The target is a DUF2190 family protein from Oscillospiraceae.

Target sequence: METAMNGYAENAATFACTAETEPGMPVMVTDSGAVTKAEGTFCGVVLSWRDGFAAVQLNGYVSLPYSGTKPNVGYQVLTADADGNIKAEAAGTAGLQRLVVDADSTHVGFIL

Starting binder sequence: SKVSILFNTLNEGGRKYYQVIIFREDGGVFKIMSSDSMDELLERLEFFLKQNGIKEVEVIPNALFKDEKEFEEFKKRAEEIVKRLNQ

Backbone model:
């Protein structure tokens, strides 16, 4: 029984996160195994924050605000800015590629 | 190729589980594994590292959980796995 029984424990995790961080905020893991708000590369997106801990989604679909030009469907490097907005980087940019599956005038949907 | 491994202890419904989160060098999540047995978790880790040609690991200290003995045991055994795979 591999997928259904392990779904939550293999898609999200709880991290130390001393600063209160709102749901939807991209975060990155630190050298100490905590997470902080990301500026650039991010590993996941906050689901909830409580008492110095964040539940963080690490896999699967998310839809978040973007800055700049509306991202096209396809693989591209996505980064987070200081406000938690996603930026699709120019083609050929080195970094962590993610699959954009949809976008509208305000939000980009992609796979973590 | 190198990965970072975060070792977590989870408590759900009074049951203890171990979890590892494996990060690529570029910061992305490569794999998440969990088990109620550290031995099983390490066996799965070894298989994963071998299958993906991973030559180097960095075991990240656990900021949340204070079971230093279990963390050190995991770290030691994970580093031993990497040494074997590089022989």
């Amino acid at each position: 029984m591999e997928t259904a029984m392990n779904g939550y424990a293999e898609n999200a995790a709880t991290f130390a996160c001393t600063a209160e961080t709102e749901p939807g905020m991209p975060v990155m893991v630190t050298d100490s195994g905590a997470v902080t708000k990301a500026e650039g590369t991010f590993c996941g997106v906050v689901l909830s924050w409580r008492d110095g801990f964040a539940a963080v989604q690490l896999n699967g679909y998310v839809s978040l605000p973007y800055s700049g030009t509306k991202p096209n469907v396809g693989y591209q490097v996505l980064t987070a800015d200081a406000d938690g907005n996603i930026k699709a980087e120019a083609a050929g940019t080195a970094g962590l590629q993610r699959l954009v599956v949809d976008a509208d005038s305000t939000h980009v949907g992609f796979i973590l | 190729s190198k990965v970072s491994i975060l070792f977590n202890t989870l408590n759900e419904g009074g049951r203890k589980y171990y979890q590892v989160i494996i990060f690529r060098e570029d910061g992305g999540v490569f794999k998440i594994m969990s088990s109620d047995s550290m031995d099983e978790l390490l066996e799965r880790l070894e298989f994963f590292l071998k299958q993906n040609g991973i030559k180097e690991v960095e075991v990240i200290p656990n900021a949340l959980f204070k079971d230093e003995k279990e963390f050190e045991e995991f770290k030691k055994r994970a580093e031993e796995i990497v040494k074997r795979l590089n022989q």

Every structure and binding outcome here is a computed prediction, and nothing has been measured.

As a result of F to V at binder position 23, predicted affinity decreases. In the parent sequence, F23 sits on the second strand and rests against target V29 and C43, while the valine variant has no reliably placed complex. Valine is still hydrophobic, but it is probably too short to reach that patch. F23 stays.

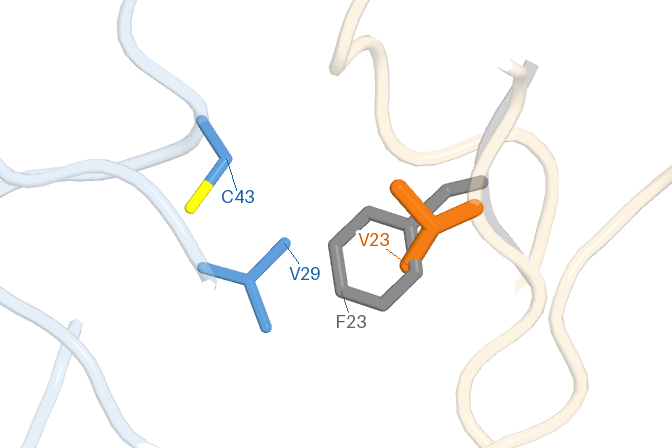
F to V at position 23 beside target V29 and C43, with the old side chain gray, the new one orange and target residues blue. Here and below, any dashes link polar atoms that lie close in one sampled model; only those that persist from model to model count as bonds in the text.

All told, the variant with L to S at position 6, I to V at position 32 and A to K at position 63 is predicted to bind more weakly. Originally, binder L6 packs against target F15 and G33, binder I32 against target E10, N11 and L58, and binder A63 against target A34. The variant's placement is uncertain, and the three effects cannot be separated. It is dropped.

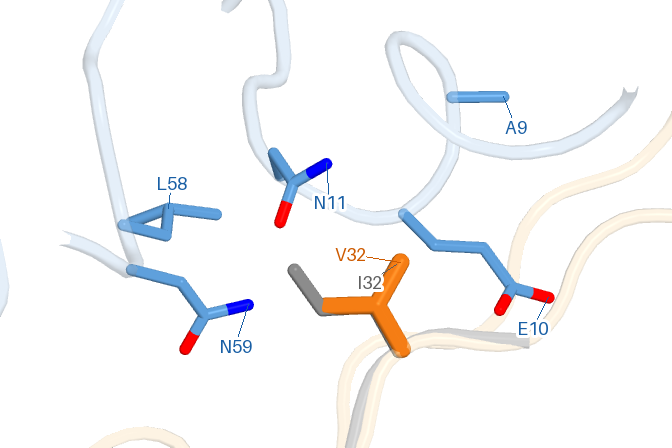
I to V at position 32, overlaid on the parent pose near target E10, N11 and L58.

With N to Y at position 62, the binder is expected to hold the target less firmly. Binder N62 is a loop residue that only grazes target S32, yet the variant loses a clear binding mode. The loop may lack room for an aromatic ring, and the asparagine is kept.

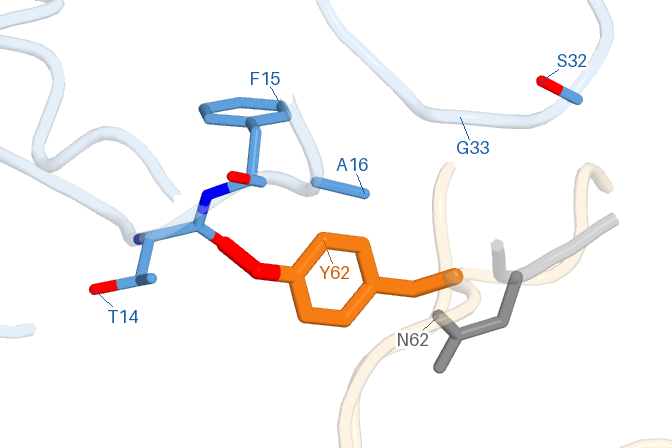
N to Y at position 62, with target T14, F15, A16, S32 and G33.

For the variant with I to K at position 32, I to N at position 60 and L to F at position 64, modelled binding is weaker than that of the parent sequence. No dependable arrangement emerges. Lysine would bring charge near target L58, and phenylalanine could crowd the spot where binder L64 meets target T14, F15, A16 and F53. Binder I60 has little contact to lose, though asparagine could unsettle its strand. None is retained.

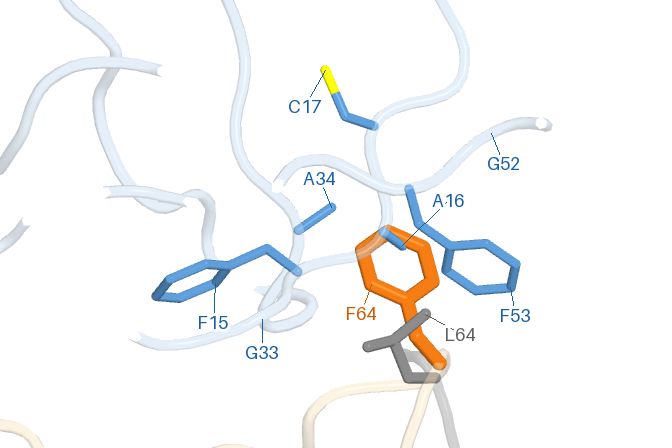
L to F at position 64, overlaid on the parent pose near target F15, A16 and F53.

Combining D to K at position 26, P to L at position 61 and L to M at position 64 compromises predicted affinity. The set reverses a charge beside target L96, removes a rigid proline at the interface's edge, and puts a more flexible side chain by target F15 and F53. Any of these could explain why the variant fails to dock convincingly, and the parent sequence stands.

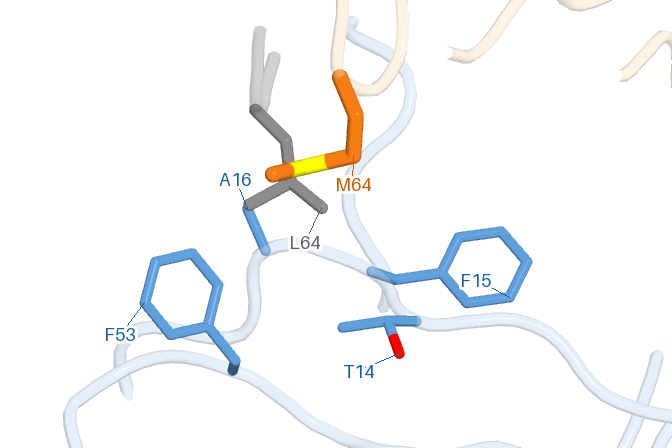
L to M at position 64, overlaid on the parent pose near target T14, F15, A16 and F53.

As a result of F to Q at position 23, I to Y at position 32 and I to L at position 60, computed affinity falls. The new contacts are uncertain. Glutamine plausibly suits the nonpolar target V29 and C43 poorly, and tyrosine may be too bulky beside target N11, but neither is tested alone. The set is discarded.

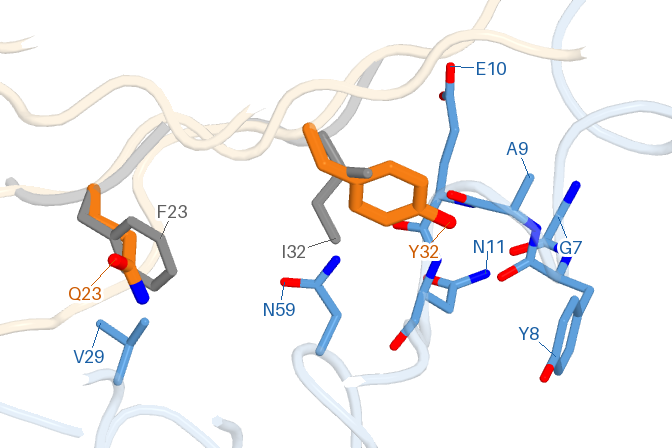
I to Y at position 32 and F to Q at position 23, overlaid on the parent pose near target E10, N11 and V29.

All told, the variant with F to M at position 23, S to L at position 34 and A to R at position 63 is predicted to bind more weakly. In the parent sequence, binder S34 and A63 make backbone hydrogen bonds with target E10 and S32, respectively. Large side chains could obstruct such close approaches, and the ring at binder position 23 is gone again. The variant has no trustworthy pose and is set aside.

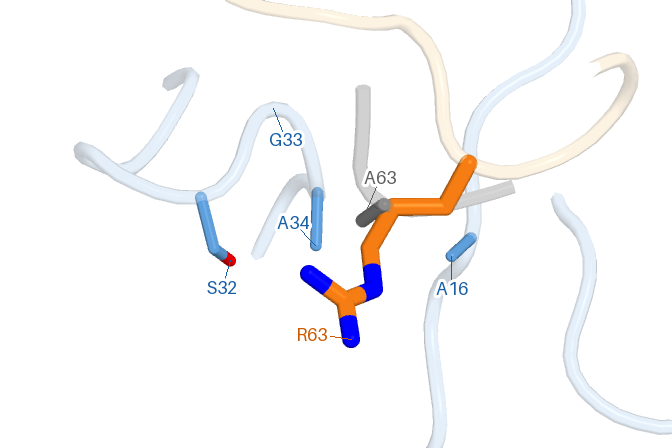
A to R at position 63, with target A16, S32, G33 and A34.

With I to R at position 60, the binder is expected to hold the target about as firmly. On the fourth strand, isoleucine skims target T30 through G33, and arginine similarly skims target V29 through D31. Such light contact may be why a charge is tolerated. With nothing gained, I60 stays.

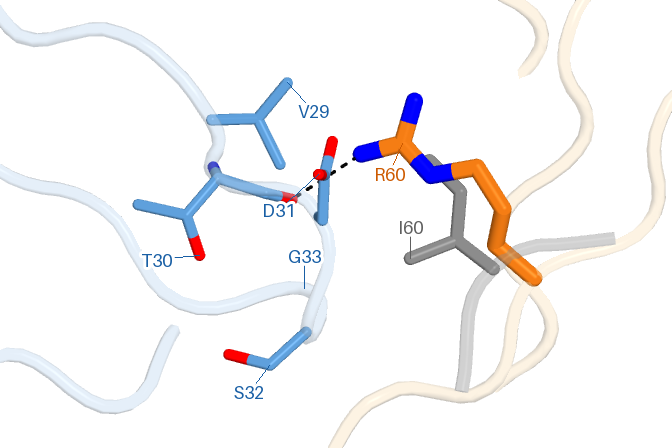
I to R at position 60, with target V29 through G33.

For the variant with Q to Y at position 19, I to H at position 32 and N to L at position 62, predicted binding is weaker than that of the parent sequence. Binder Q19, on the second strand, hydrogen bonds to the backbone of target A9, and tyrosine is unlikely to reproduce that geometry. With three substitutions and no well-defined complex, this is only one possible cause. All three are rejected.

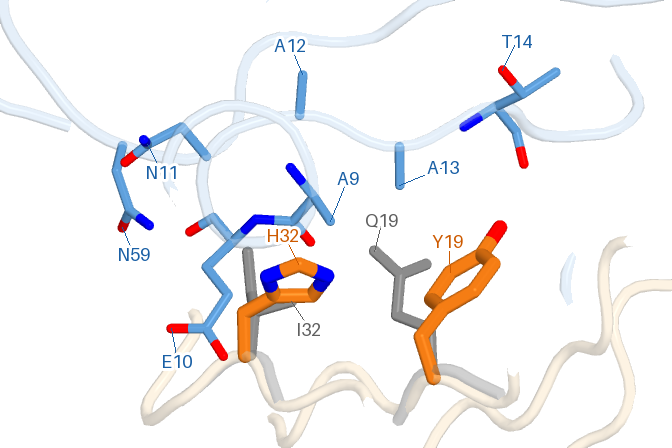
I to H at position 32 and Q to Y at position 19, overlaid on the parent pose near target A9 through T14.

Substituting L to I at position 6, E to D at position 12 and G to D at position 27 lowers computed affinity. Binder L6 lies against target F15, binder E12 has no lasting contact, and binder G27 brushes target M28, C43 and L96. Losing glycine could strain its loop, but the variant's pose is too uncertain to tell. The parent sequence is unchanged.

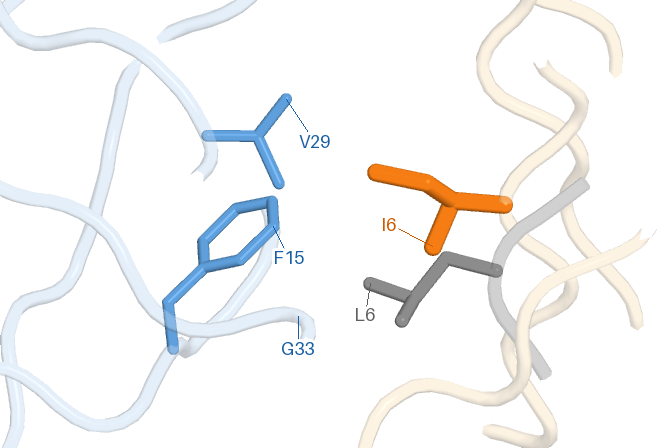
L to I at position 6, with target F15, V29 and G33.

As a result of I to V at position 32 alone, predicted affinity increases. This third-strand residue keeps its packing against target E10 and L58 and gives up target N11. Trimming one carbon may let the strand settle more comfortably. The earlier loss with valine here therefore seems to involve the accompanying substitutions at positions 6 and 63. This variant becomes the parent sequence.

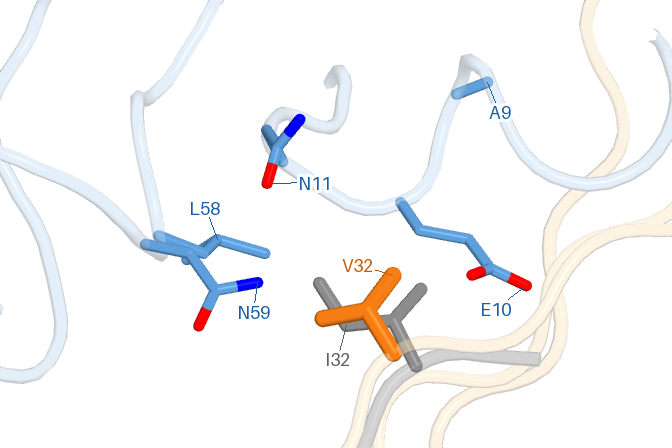
I to V at position 32, with target E10, N11 and L58.

All told, the variant with L to I at position 64 is predicted to bind more weakly. Isoleucine still meets target T14, A16 and F53, but no longer packs against target F15. The two side chains are the same size, so shape probably matters: leucine branches farther from the backbone and appears to fill this spot better. L64 is kept.

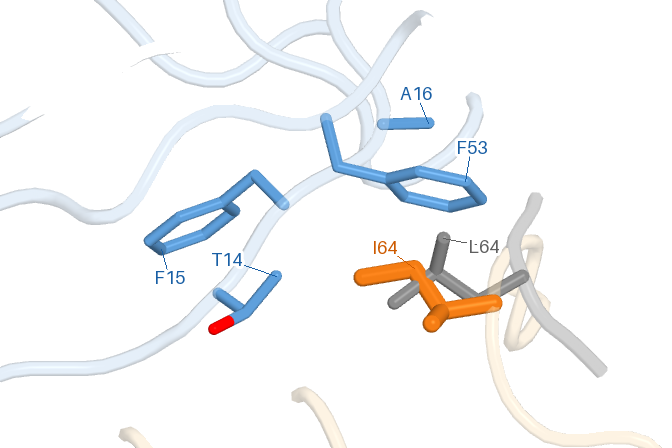
L to I at position 64, with target T14, F15, A16 and F53.

With L to I at position 6, V to M at position 32 and E to D at position 58, the binder is expected to hold the target less firmly. Binder I6 still reaches target F15, and binder position 58 stays out of contact. Binder M32 keeps target L58 but trades target E10 for N11 and A12.

Although binder F65 gains packing on target T14, binder Q19 loses a hydrogen bond to target A12, and target E10 loses both its hydrogen bond with binder S34 and its salt bridge with binder R44. The longer methionine may push this region apart, though it is not tested alone. The variant is dropped.

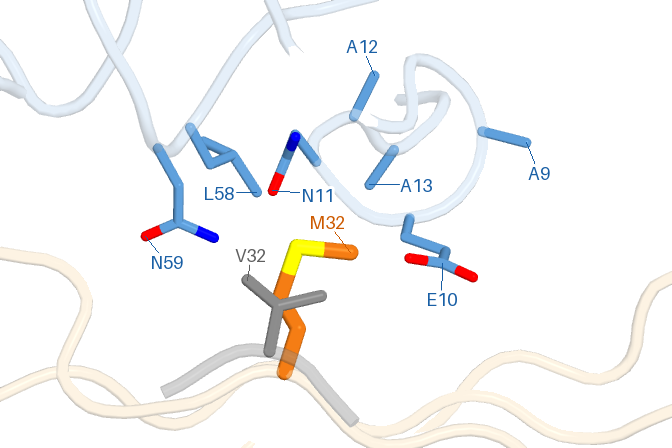
V to M at position 32, with target E10, N11, A12 and L58.

For the variant with L to V at position 6, L to F at position 10 and S to A at position 34, modelled binding is stronger than that of the parent sequence. The contacts do not explain why. On the first strand, binder V6 only grazes target F15, and binder F10 rests on target A9 as leucine did. Binder A34 loosens its contact with target A9 and loses the backbone hydrogen bond to target E10. All three substitutions are carried forward together.

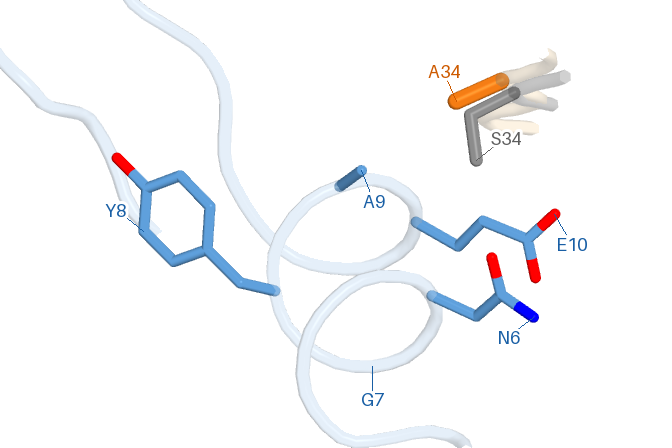
S to A at position 34, with target N6 through E10.

The P to K substitution at position 61 leaves predicted affinity about the same. Lysine gives up proline's backbone hydrogen bond with target G33, but binder A63 takes over that partner and packs against target A34. A hydrogen bond to the backbone of target T14 also passes from binder N8 to binder N62. These exchanges may cancel out, and P61 stays.

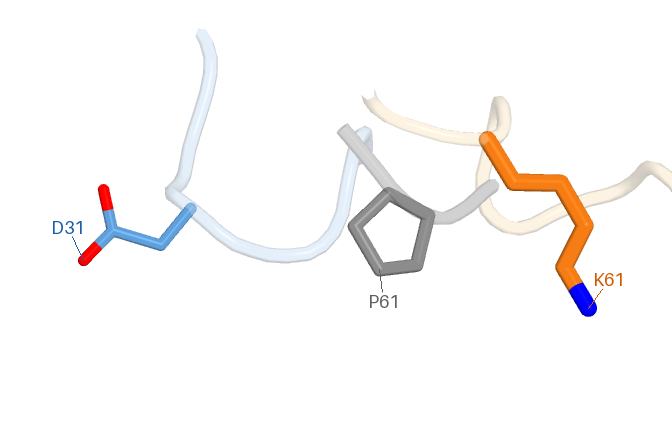
P to K at position 61, with target D31.

As a result of V to F at position 32, A to S at position 34 and R to V at position 44, computed affinity drops sharply. No credible complex remains. Serine merely restores an earlier residue, so suspicion falls on the other two: phenylalanine adds bulk beside target E10 and L58, and valine cannot replace the salt bridge from binder R44, on the first helix, to target E10. None is adopted.

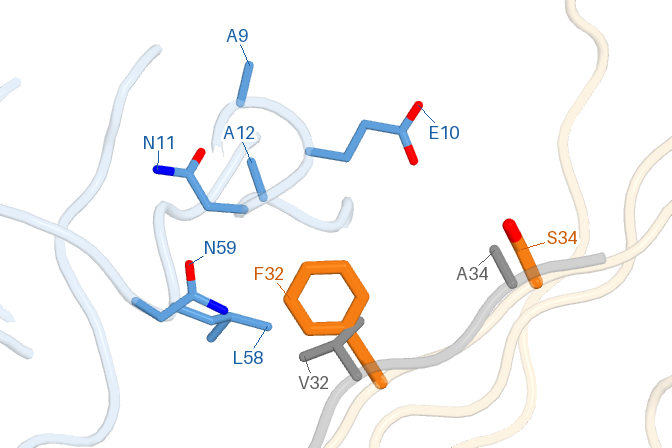
V to F at position 32 and A to S at position 34, with target A9, E10, N11 and L58.

All told, the variant with R to K at position 24, F to L at position 65 and E to Q at position 72 is predicted to bind more strongly. Binder K24 just brushes target L96, as arginine did. Loop position 65 and second-helix position 72 make no consistent contact before or after, so the effect is probably indirect.

Elsewhere, binder F10 gains packing on target M5, while binder I21 loses target F15. The hydrogen bonds to target T14 and G33 move to binder N62 and A63, a shift that brought no net gain with lysine at position 61. The cause remains unclear, and the whole set enters the parent sequence.

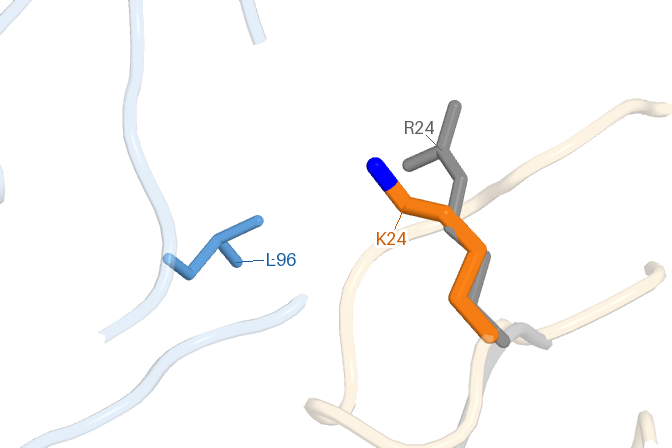
R to K at position 24, with target L96.

With Q to M at position 19, the binder is expected to hold the target far less firmly. Binder Q19 hydrogen bonds to the backbone of target A9 and A12. Methionine is similar in length but lacks the amide that both donates and accepts hydrogen bonds, and the variant finds no settled position. This single substitution suggests that those bonds anchor the interface. Q19 stays.

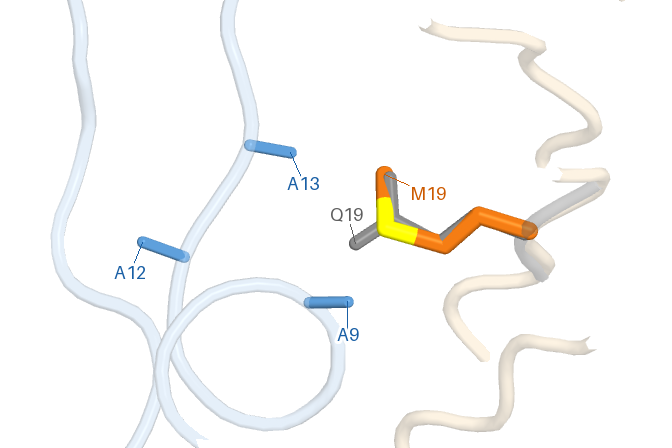
Q to M at position 19, overlaid on the parent pose near target A9, A12 and A13.

The best design carries V6, F10, K24, V32, A34, L65 and Q72. Its interface is modelled with confidence, and it is predicted to bind far better than the starting binder.

Final binder sequence: SKVSIVFNTFNEGGRKYYQVIIFKEDGGVFKVMASDSMDELLERLEFFLKQNGIKEVEVIPNALLKDEKEFQEFKKRAEEIVKRLNQ

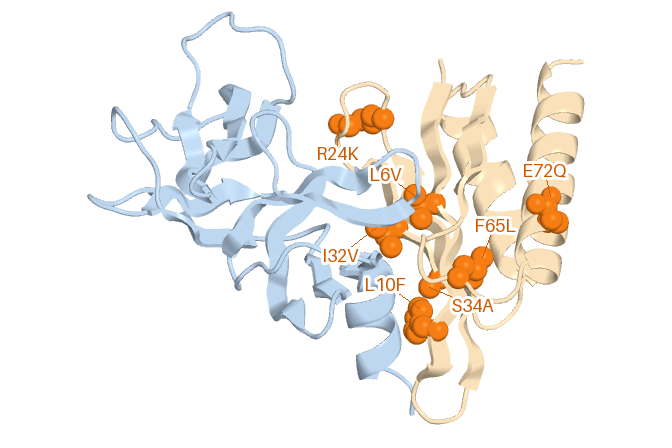
The whole final complex, with the target pale blue, the binder pale orange and side chains that differ from the start as orange spheres.

Against this target, the predictions favor a closely fitted hydrophobic surface supported by well-placed polar groups. The clearest evidence comes from single substitutions in the binder. They favor glutamine at position 19 for the backbone of target A9 and A12, phenylalanine at 23 for target V29 and C43, a compact valine at 32 beside target E10 and L58, and leucine at 64 against target F15 and F53. Asparagine at 62, which ends up bonding to the backbone of target T14, is preferred over tyrosine.

Support is less direct for a positive charge at binder position 44 facing target E10, small residues at binder positions 34 and 63, and an aromatic ring at binder position 10 over target M5 and A9, since these change only in combination. The final model also pairs binder R15 with target E2 and places binder I21 and V29 on target L58, though no variant tests them.

The predictions argue against removing the amide at binder position 19, shrinking position 23, moving the branch point at position 64 and, more tentatively, adding bulk at position 32.